User: The target is ribonuclease VapC from Candidatus Daviesbacteria: MEIALDTNIFILAYDKKTPKGDIARKLLQKNKESNTRIFISVIVIEEFLVRIYKQELEKDILKYEDFITAGGFITVVEVNRQIARTAAKLRAEYSSLRTPDAIHLATAIVSGAKLFITTDKRIPKNIKGLKVIVLSKTN
The starting minibinder is: GPEQLLKEMKKLFKENINNLGSLKYIFLVYALAFADETGSDEAAKAFLKAFDKYKNSLPKKFAKELTKAVKKELKKWKAAQ

Structure prediction before any mutation:
């Protein structure tokens, strides 16, 4: 099973105060009964680490990166020309779609993910070949 | 509605019949996303009733654990509204 996640799912998993955070953590957990492959854009790391730099916690930066990359069976995907081209096509089709979201979605498509899980209600749900699942931040 | 959600879930179970363990948390995410979208647990409860008829085509232990997990998470969802 191939899925893709945006940064907000990792933020939910990092904050253990909510029931949806528990589910996000379980999506990311390594277990012997789970063969879920997770594809993320490298910009997930950038977007997540912004909060770490703002909190002046960068001396532990590798530990925070490890939180992202150690969960589940995760592949970090670089932004290449095919992904950039796919992101451009998505933004042309969905005029409200901003570049970071377009790159997340393009990464999912190019990686062959069937599901894209997000907390952002503004992500289009009618993308051909990709099922978008929105998990509200509301607890 | 609940019929569409069940149709999508049946497709996922059929496509992954040899590795159902990977679907538990995906199924929970679908159920919660459906409740979030409608703002009510009524459609999610209708989904569980429809799923009850389908679950006999799945391994009994998996179907029982999945039903229990979905009911538990919907209860938490409702309490948080």
């Amino acid at each position: 099973m191939e899925i893709a996640l945006d940064t907000n799912i990792f933020i939910l998993a990092y904050d253990k105060k909510t029931p949806k955070g528990d589910i996000a953590r379980k999506l990311l957990q390594k277990n012997k009964e789970s063969n879920t492959r997770i594809f993320i854009s490298v910009i997930v790391i950038e977007e997540f680490l912004v909060r770490i730099y703002k909190q002046e916690l960068e001396k532990d930066i590798l530990k925070y990166e490890d939180f992202i990359t150690a969960g589940g069976f995760i592949t970090v995907v670089e932004v290449n020309r095919q992904i950039a081209r796919t992101a451009a096509k998505l933004r042309a089709e969905y005029s409200s779609l901003r570049t970071p979201d377009a790159i997340h979605l393009a990464t999912a498509i190019v990686s062959g993910a069937k599901l894209f899980i997000t907390t952002d209600k503004r992500i289009p749900k009618n993308i051909k070949g990709l099922k978008v699942i929105v998990l509200s931040k509301t607890n | 509605g609940p019929e569409q959600l069940l149709k999508e879930m049946k497709k996922l179970f059929k496509e992954n019949i040899n590795n159902l363990g990977s679907l538990k948390y995906i199924f929970l995410v679908y159920a919660l996303a459906f409740a979030d979208e409608t703002g009510s647990d009524e459609a999610a409860k209708a989904f569980l009733k429809a799923f009850d008829k389908y679950k006999n085509s799945l391994p009994k232990k998996f179907a029982k654990e999945l039903t229990k997990a979905v009911k538990k998470e919907l209860k938490k969802w409702k309490a948080a509204q």
Where do they meet?

Expert: Binder helix 2 lies across hydrophobic target residues, including I23, L27, L115, I117 and L135, with target K20 and K131 offering charged partners. All structures and binding outcomes here are computed, not measured. Each design makes replacements in the parent, the best binder so far.

User: Do G21->Y and A33->Q give better predicted affinity than the parent has?

Expert: No, far poorer. In helix 2, G21 only grazes target E33, and A33 sits lightly against target I133, V134 and L135. The design has no reliable pose. Either larger side chain might crowd the interface.

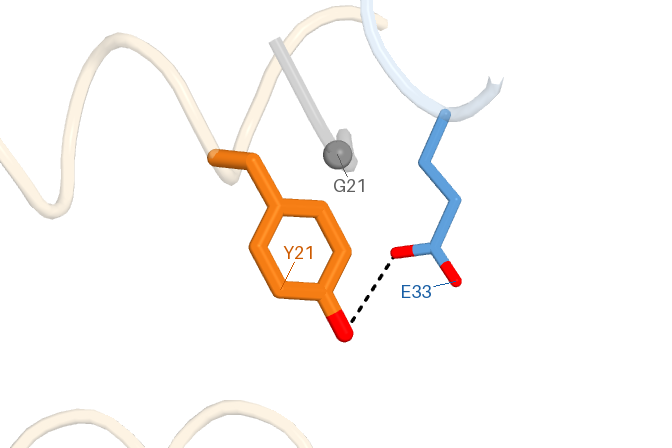
G21->Y near target E33, with the old residue gray, the new one orange and the target blue. Only one of the repeated predictions is pictured each time, with dashes for its possible hydrogen bonds; only those that persist from model to model count as bonds in the text.

User: Are Y25->H and D36->R likely to strengthen binding?

Expert: No, they are predicted to weaken it greatly. In helix 2, Y25 rests on target K26 and L27, while D36 forms a salt bridge with target K20 and a hydrogen bond to the target's S136 backbone. No dependable pose remains. Arginine could repel K20, though histidine may share the blame.

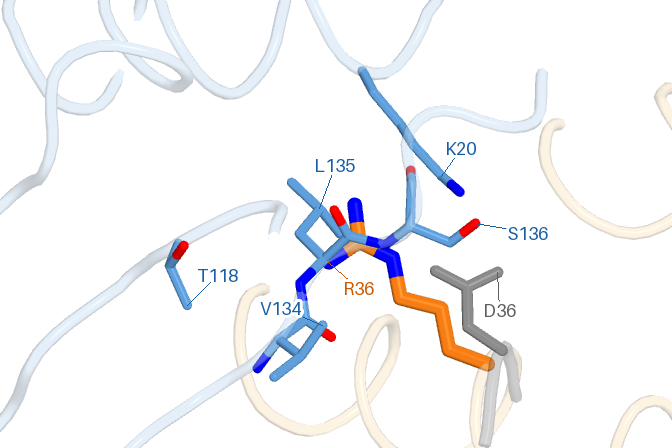
D36->R laid onto the parent's pose, near target K20 and S136.

User: How should the design with L23->F and Y25->F rank against the parent?

Expert: Below it in predicted binding. Helix 2 position 23 loses its contact with target M1, and F25 keeps target K26 but loses L27. Binder N16 picks up M1, apparently without making up for the lost packing.

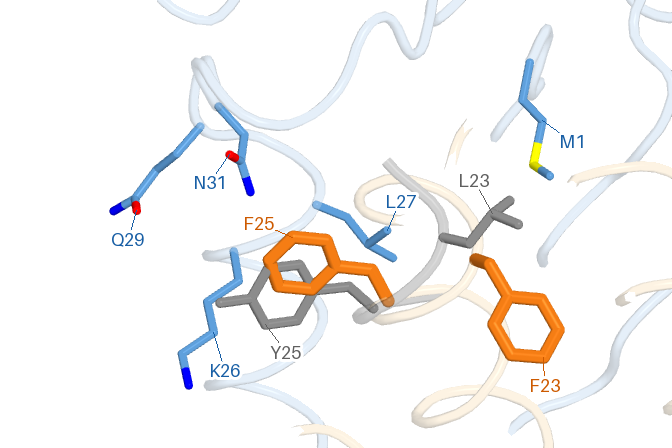
L23->F and Y25->F near target M1, K26 and L27.

User: Do G21->A and V70->F improve predicted affinity?

Expert: Yes, greatly, and this becomes the parent. A21 packs against target S34, where glycine only brushed E33. The pose shifts, bringing binder L28 onto target K26. Position 70, in helix 4, has no steady target contact before or after. This design alone cannot apportion the credit.

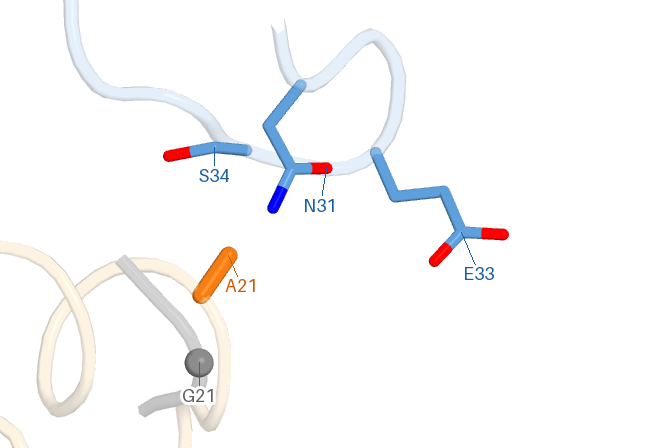
G21->A near target E33 and S34.

User: Is A21->G, keeping F70, likely to strengthen binding?

Expert: No, predicted binding is much weaker. The contact with target S34 disappears, the pose shifts, and binder L28 leaves target K26 and L27. So alanine matters in this parent, probably by adding packing and steadying the helix better than flexible glycine does.

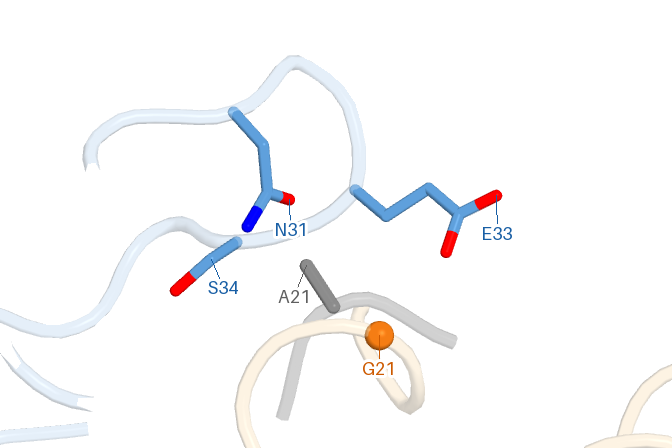
A21->G near target E33 and S34.

User: Where does A35->S rank?

Expert: Far below the parent in predicted binding. A35, in helix 2, packs against target K20, and serine leaves no trustworthy pose. A hydroxyl may suit the lysine's hydrocarbon stem poorly, or serine may loosen the helix.

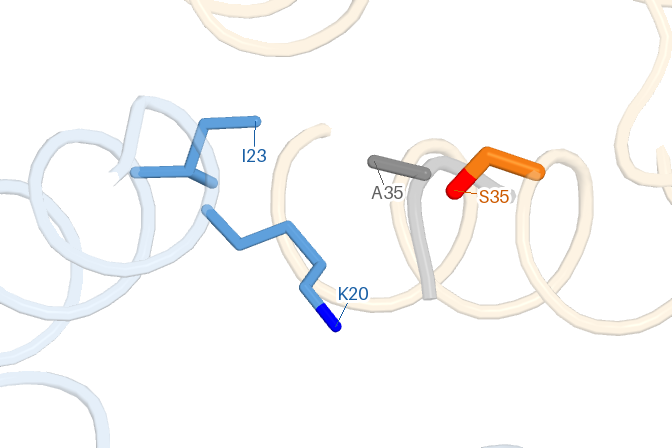
A35->S laid onto the parent's pose, near target K20 and I23.

User: Do L32->S and L48->N give better predicted affinity?

Expert: No, far poorer. L32, in helix 2, nestles among target L12, K20, I23, A24 and L135, whereas serine only skims I23 and L135. L48, in helix 3, covers target D22, I23 and K26, and asparagine holds none of them. Both replacements remove hydrophobic packing, which probably explains the loss.

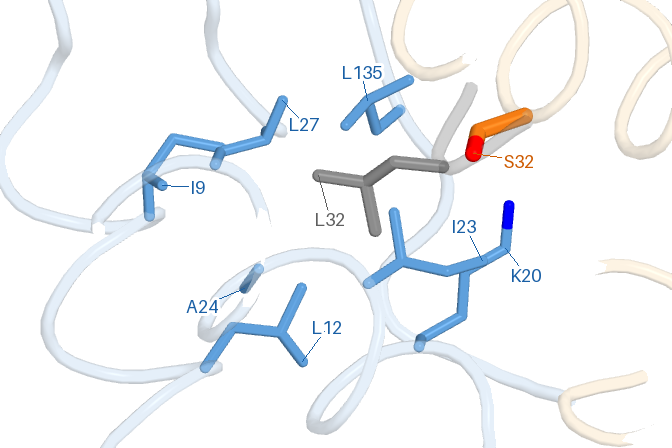
L32->S among target L12, K20, I23, A24 and L135.

User: Are E8->V and S40->Y likely to strengthen binding?

Expert: No, the model expects much weaker binding and finds no convincing pose. E8, in helix 1, only grazes target K131 in this parent, and loop residue S40 has no steady target contact. These contacts do not explain so large a loss.

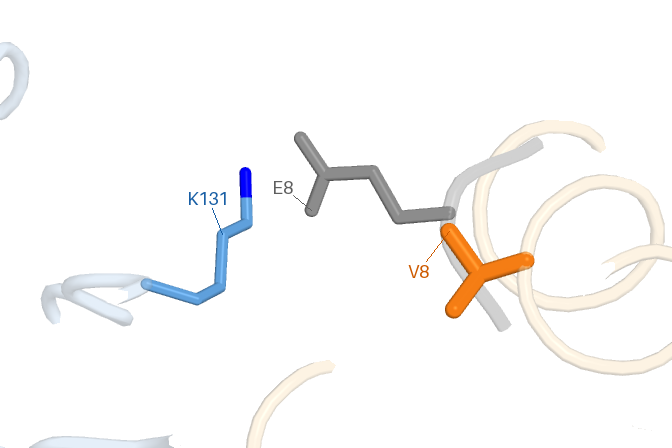
E8->V laid onto the parent's pose, near target K131.

User: How do G39->H and D41->R rank?

Expert: Far below the parent in predicted binding. Loop residue G39 brushes target T138, and histidine makes a hydrogen bond to target N139 instead. But helix 3 position 41 loses target P19, and the pose shifts, taking binder L32 off target K20 and A24. The lost packing seems to outweigh the new bond.

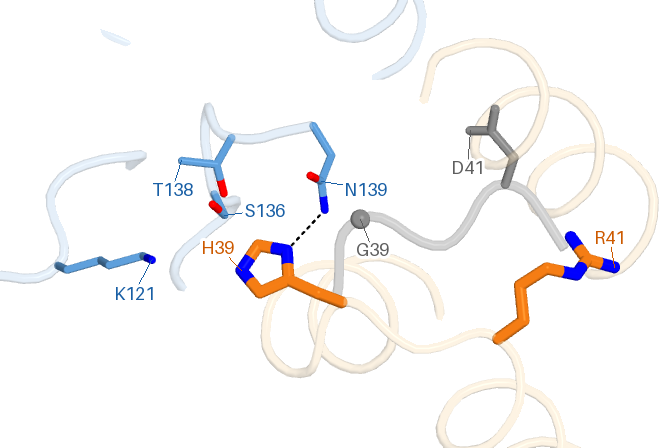
G39->H and D41->R near target T138 and N139, with the old binder laid onto the new pose.

User: Do A21->L and L32->Y improve predicted affinity?

Expert: No, it is far poorer. The parent's A21 meets target S34 and its L32 fills a largely hydrophobic pocket, but this design has no reliable pose. Tyrosine may be too large for that pocket, though the effect of L21 cannot be separated.

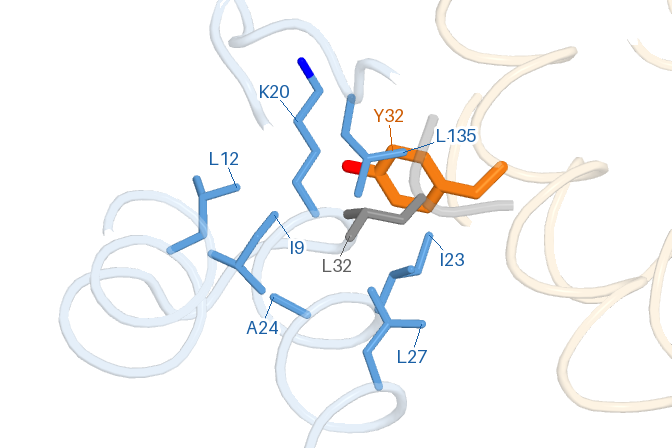
L32->Y near target L12, I23, L27 and L135.

User: Are S22->A and D52->K likely to strengthen binding?

Expert: No, they are predicted to weaken it sharply. Helix 2 position 22 trades faint contacts with target M1 and T36 for packing on S34. Helix 3 position 52 loses its salt bridge with target K26, and binder L28 and V29 leave target L27. Repulsion between the two lysines is one possible cause.

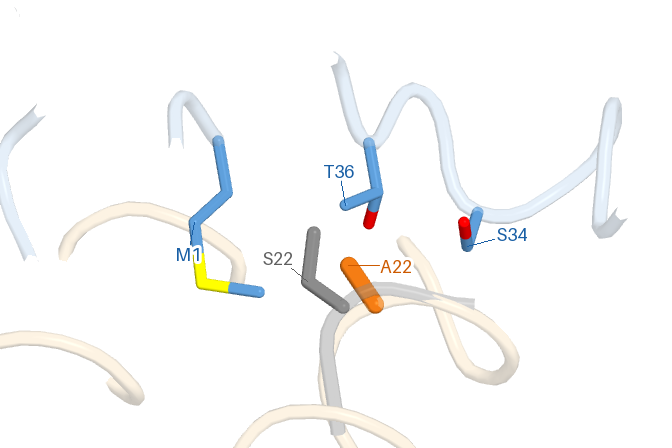
S22->A near target M1, S34 and T36.

User: Where do V29->A and D36->P rank?

Expert: Far below the parent in predicted binding. In helix 2, A29 keeps target I117 but no longer reaches L27. Proline gives up D36's salt bridge with target K20 and its hydrogen bonds to target S136 and T138, and the pose shifts. Proline also tends to disrupt helices, but either replacement could be costly.

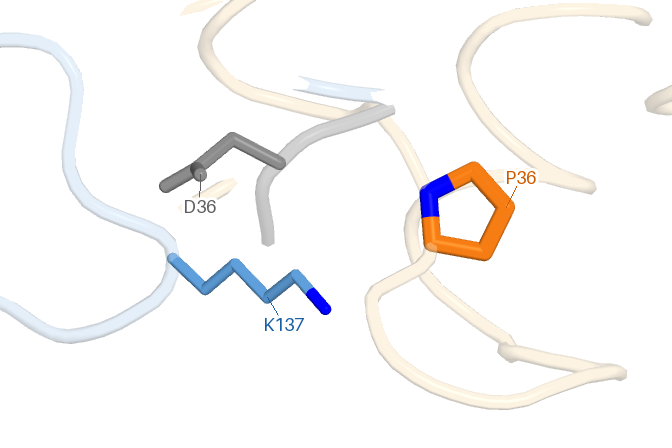
D36->P near target K137, with the old binder laid onto the new pose.

User: Do L58->P and T67->I give better predicted affinity?

Expert: Yes, far better, and both pass into the new parent. Neither loop position 58 nor helix 4 position 67 steadily touches the target, before or after. Elsewhere, binder S22 gains a hydrogen bond to the target's M1 backbone, and binder V29 reaches target L115. The effect is presumably indirect, perhaps through the binder's own fold.

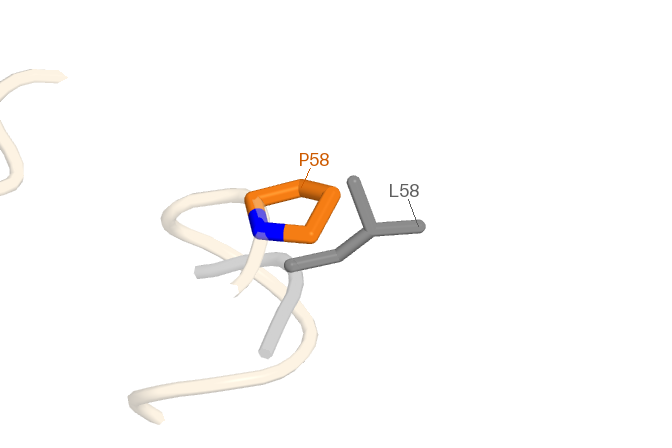
L58->P, with no target residue close enough to draw.

User: Is A33->I likely to strengthen binding?

Expert: No, predicted binding is much weaker. Isoleucine packs against target I133 and L135, which alanine only grazes, but binder Y30 loses I133 and binder S22 loses its bond to target M1. The extra bulk may disturb how helix 2 sits.

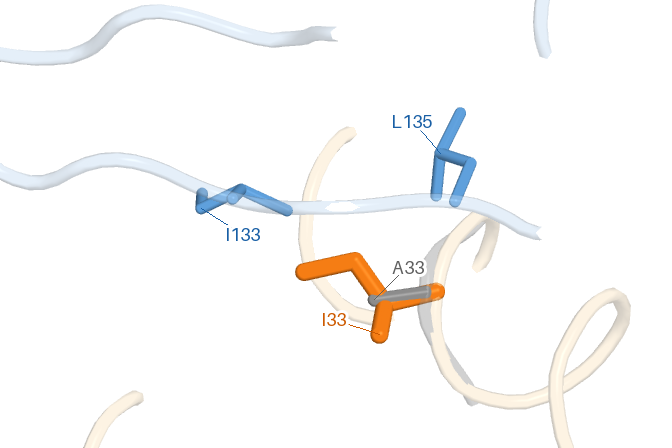
A33->I beside target I133 and L135.

User: How do V29->Y and L32->K rank?

Expert: Far below the parent in predicted binding. V29 contacts target L27, L115 and I117, and L32 contacts target K20, I23 and L135. The design has no dependable pose, plausibly because it forces a large ring and a charge into this hydrophobic patch.

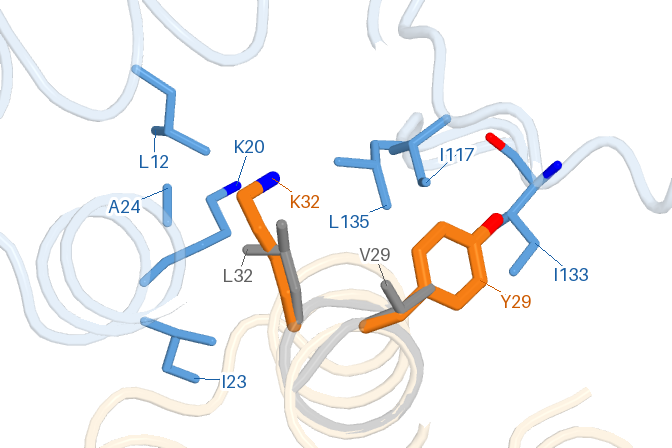
V29->Y and L32->K laid onto the parent's pose, near target K20, I23, I117 and L135.

User: Does Y25->L improve predicted affinity?

Expert: Yes, and this becomes the parent. Tyrosine touches target I3, L27, T36, I38 and F73, while leucine settles against target S34, R37 and I38. Binder L12 also gains target L115. A smaller, nonaromatic side chain may let the helix fit more comfortably.

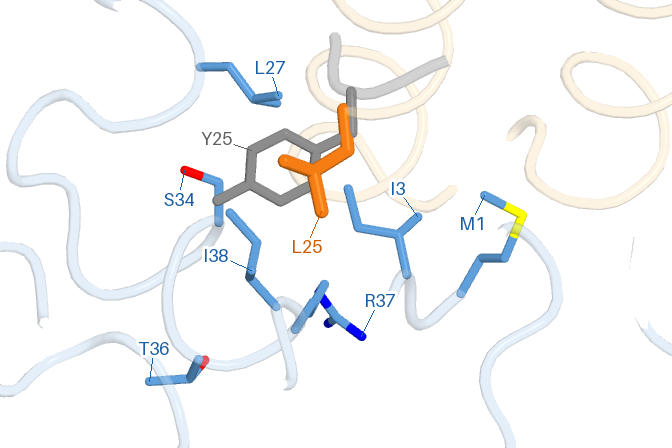
Y25->L near target L27, S34, R37 and I38.

User: Are A21->Q and D52->S likely to strengthen binding?

Expert: No, the prediction is about neutral, so the parent stays. A21 packs against target E33 and S34, whereas glutamine packs against S34 and hydrogen-bonds to it. S52 loses the salt bridge with target K26. The effects may cancel, or both may be small.

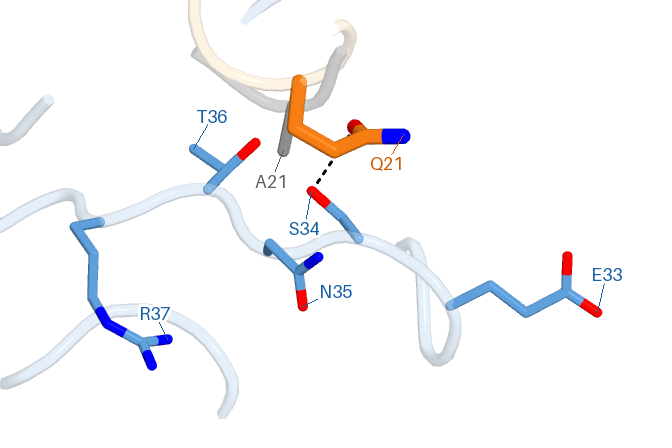
A21->Q near target E33 and S34.

User: Which design is best overall, and what does this target want?

Expert: The best carries G21->A, Y25->L, L58->P, T67->I and V70->F, and is predicted to bind far better than the start: GPEQLLKEMKKLFKENINNLASLKLIFLVYALAFADETGSDEAAKAFLKAFDKYKNSPPKKFAKELIKAFKKELKKWKAAQ

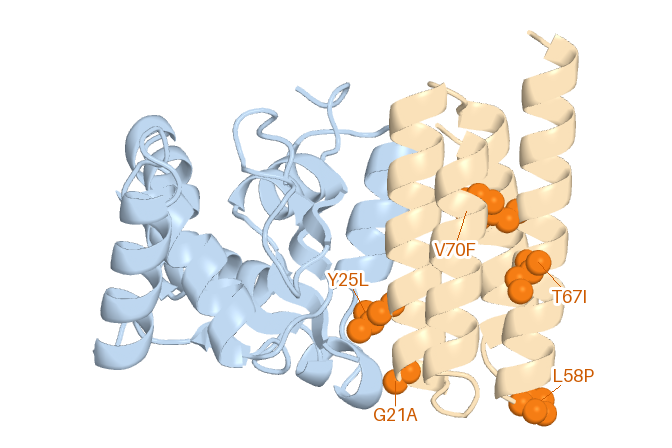
The final complex, with the target pale blue, the binder pale orange and the changed side chains as orange spheres.

The predictions favor a binder whose helix 2 presents medium-sized hydrophobic side chains: L25 by target I38, V29 on target L115 and I117, and L32 between target I23 and L135. D36 pairs with target K20 and hydrogen-bonds to the target's tail, while helix 3 adds L48 against target I23 and K26. Apart from L25, support for these comes from contacts and paired replacements.

Single replacements favor alanine over glycine at 21, over isoleucine at 33 and over serine at 35, although position 21 may also accept glutamine. D52's salt bridge may be dispensable, and P58 with I67 helps from outside the interface. The predictions argue against positive charges facing target K20 or K26, polar or oversized residues in the hydrophobic patch, and adding bulk merely to gain contacts.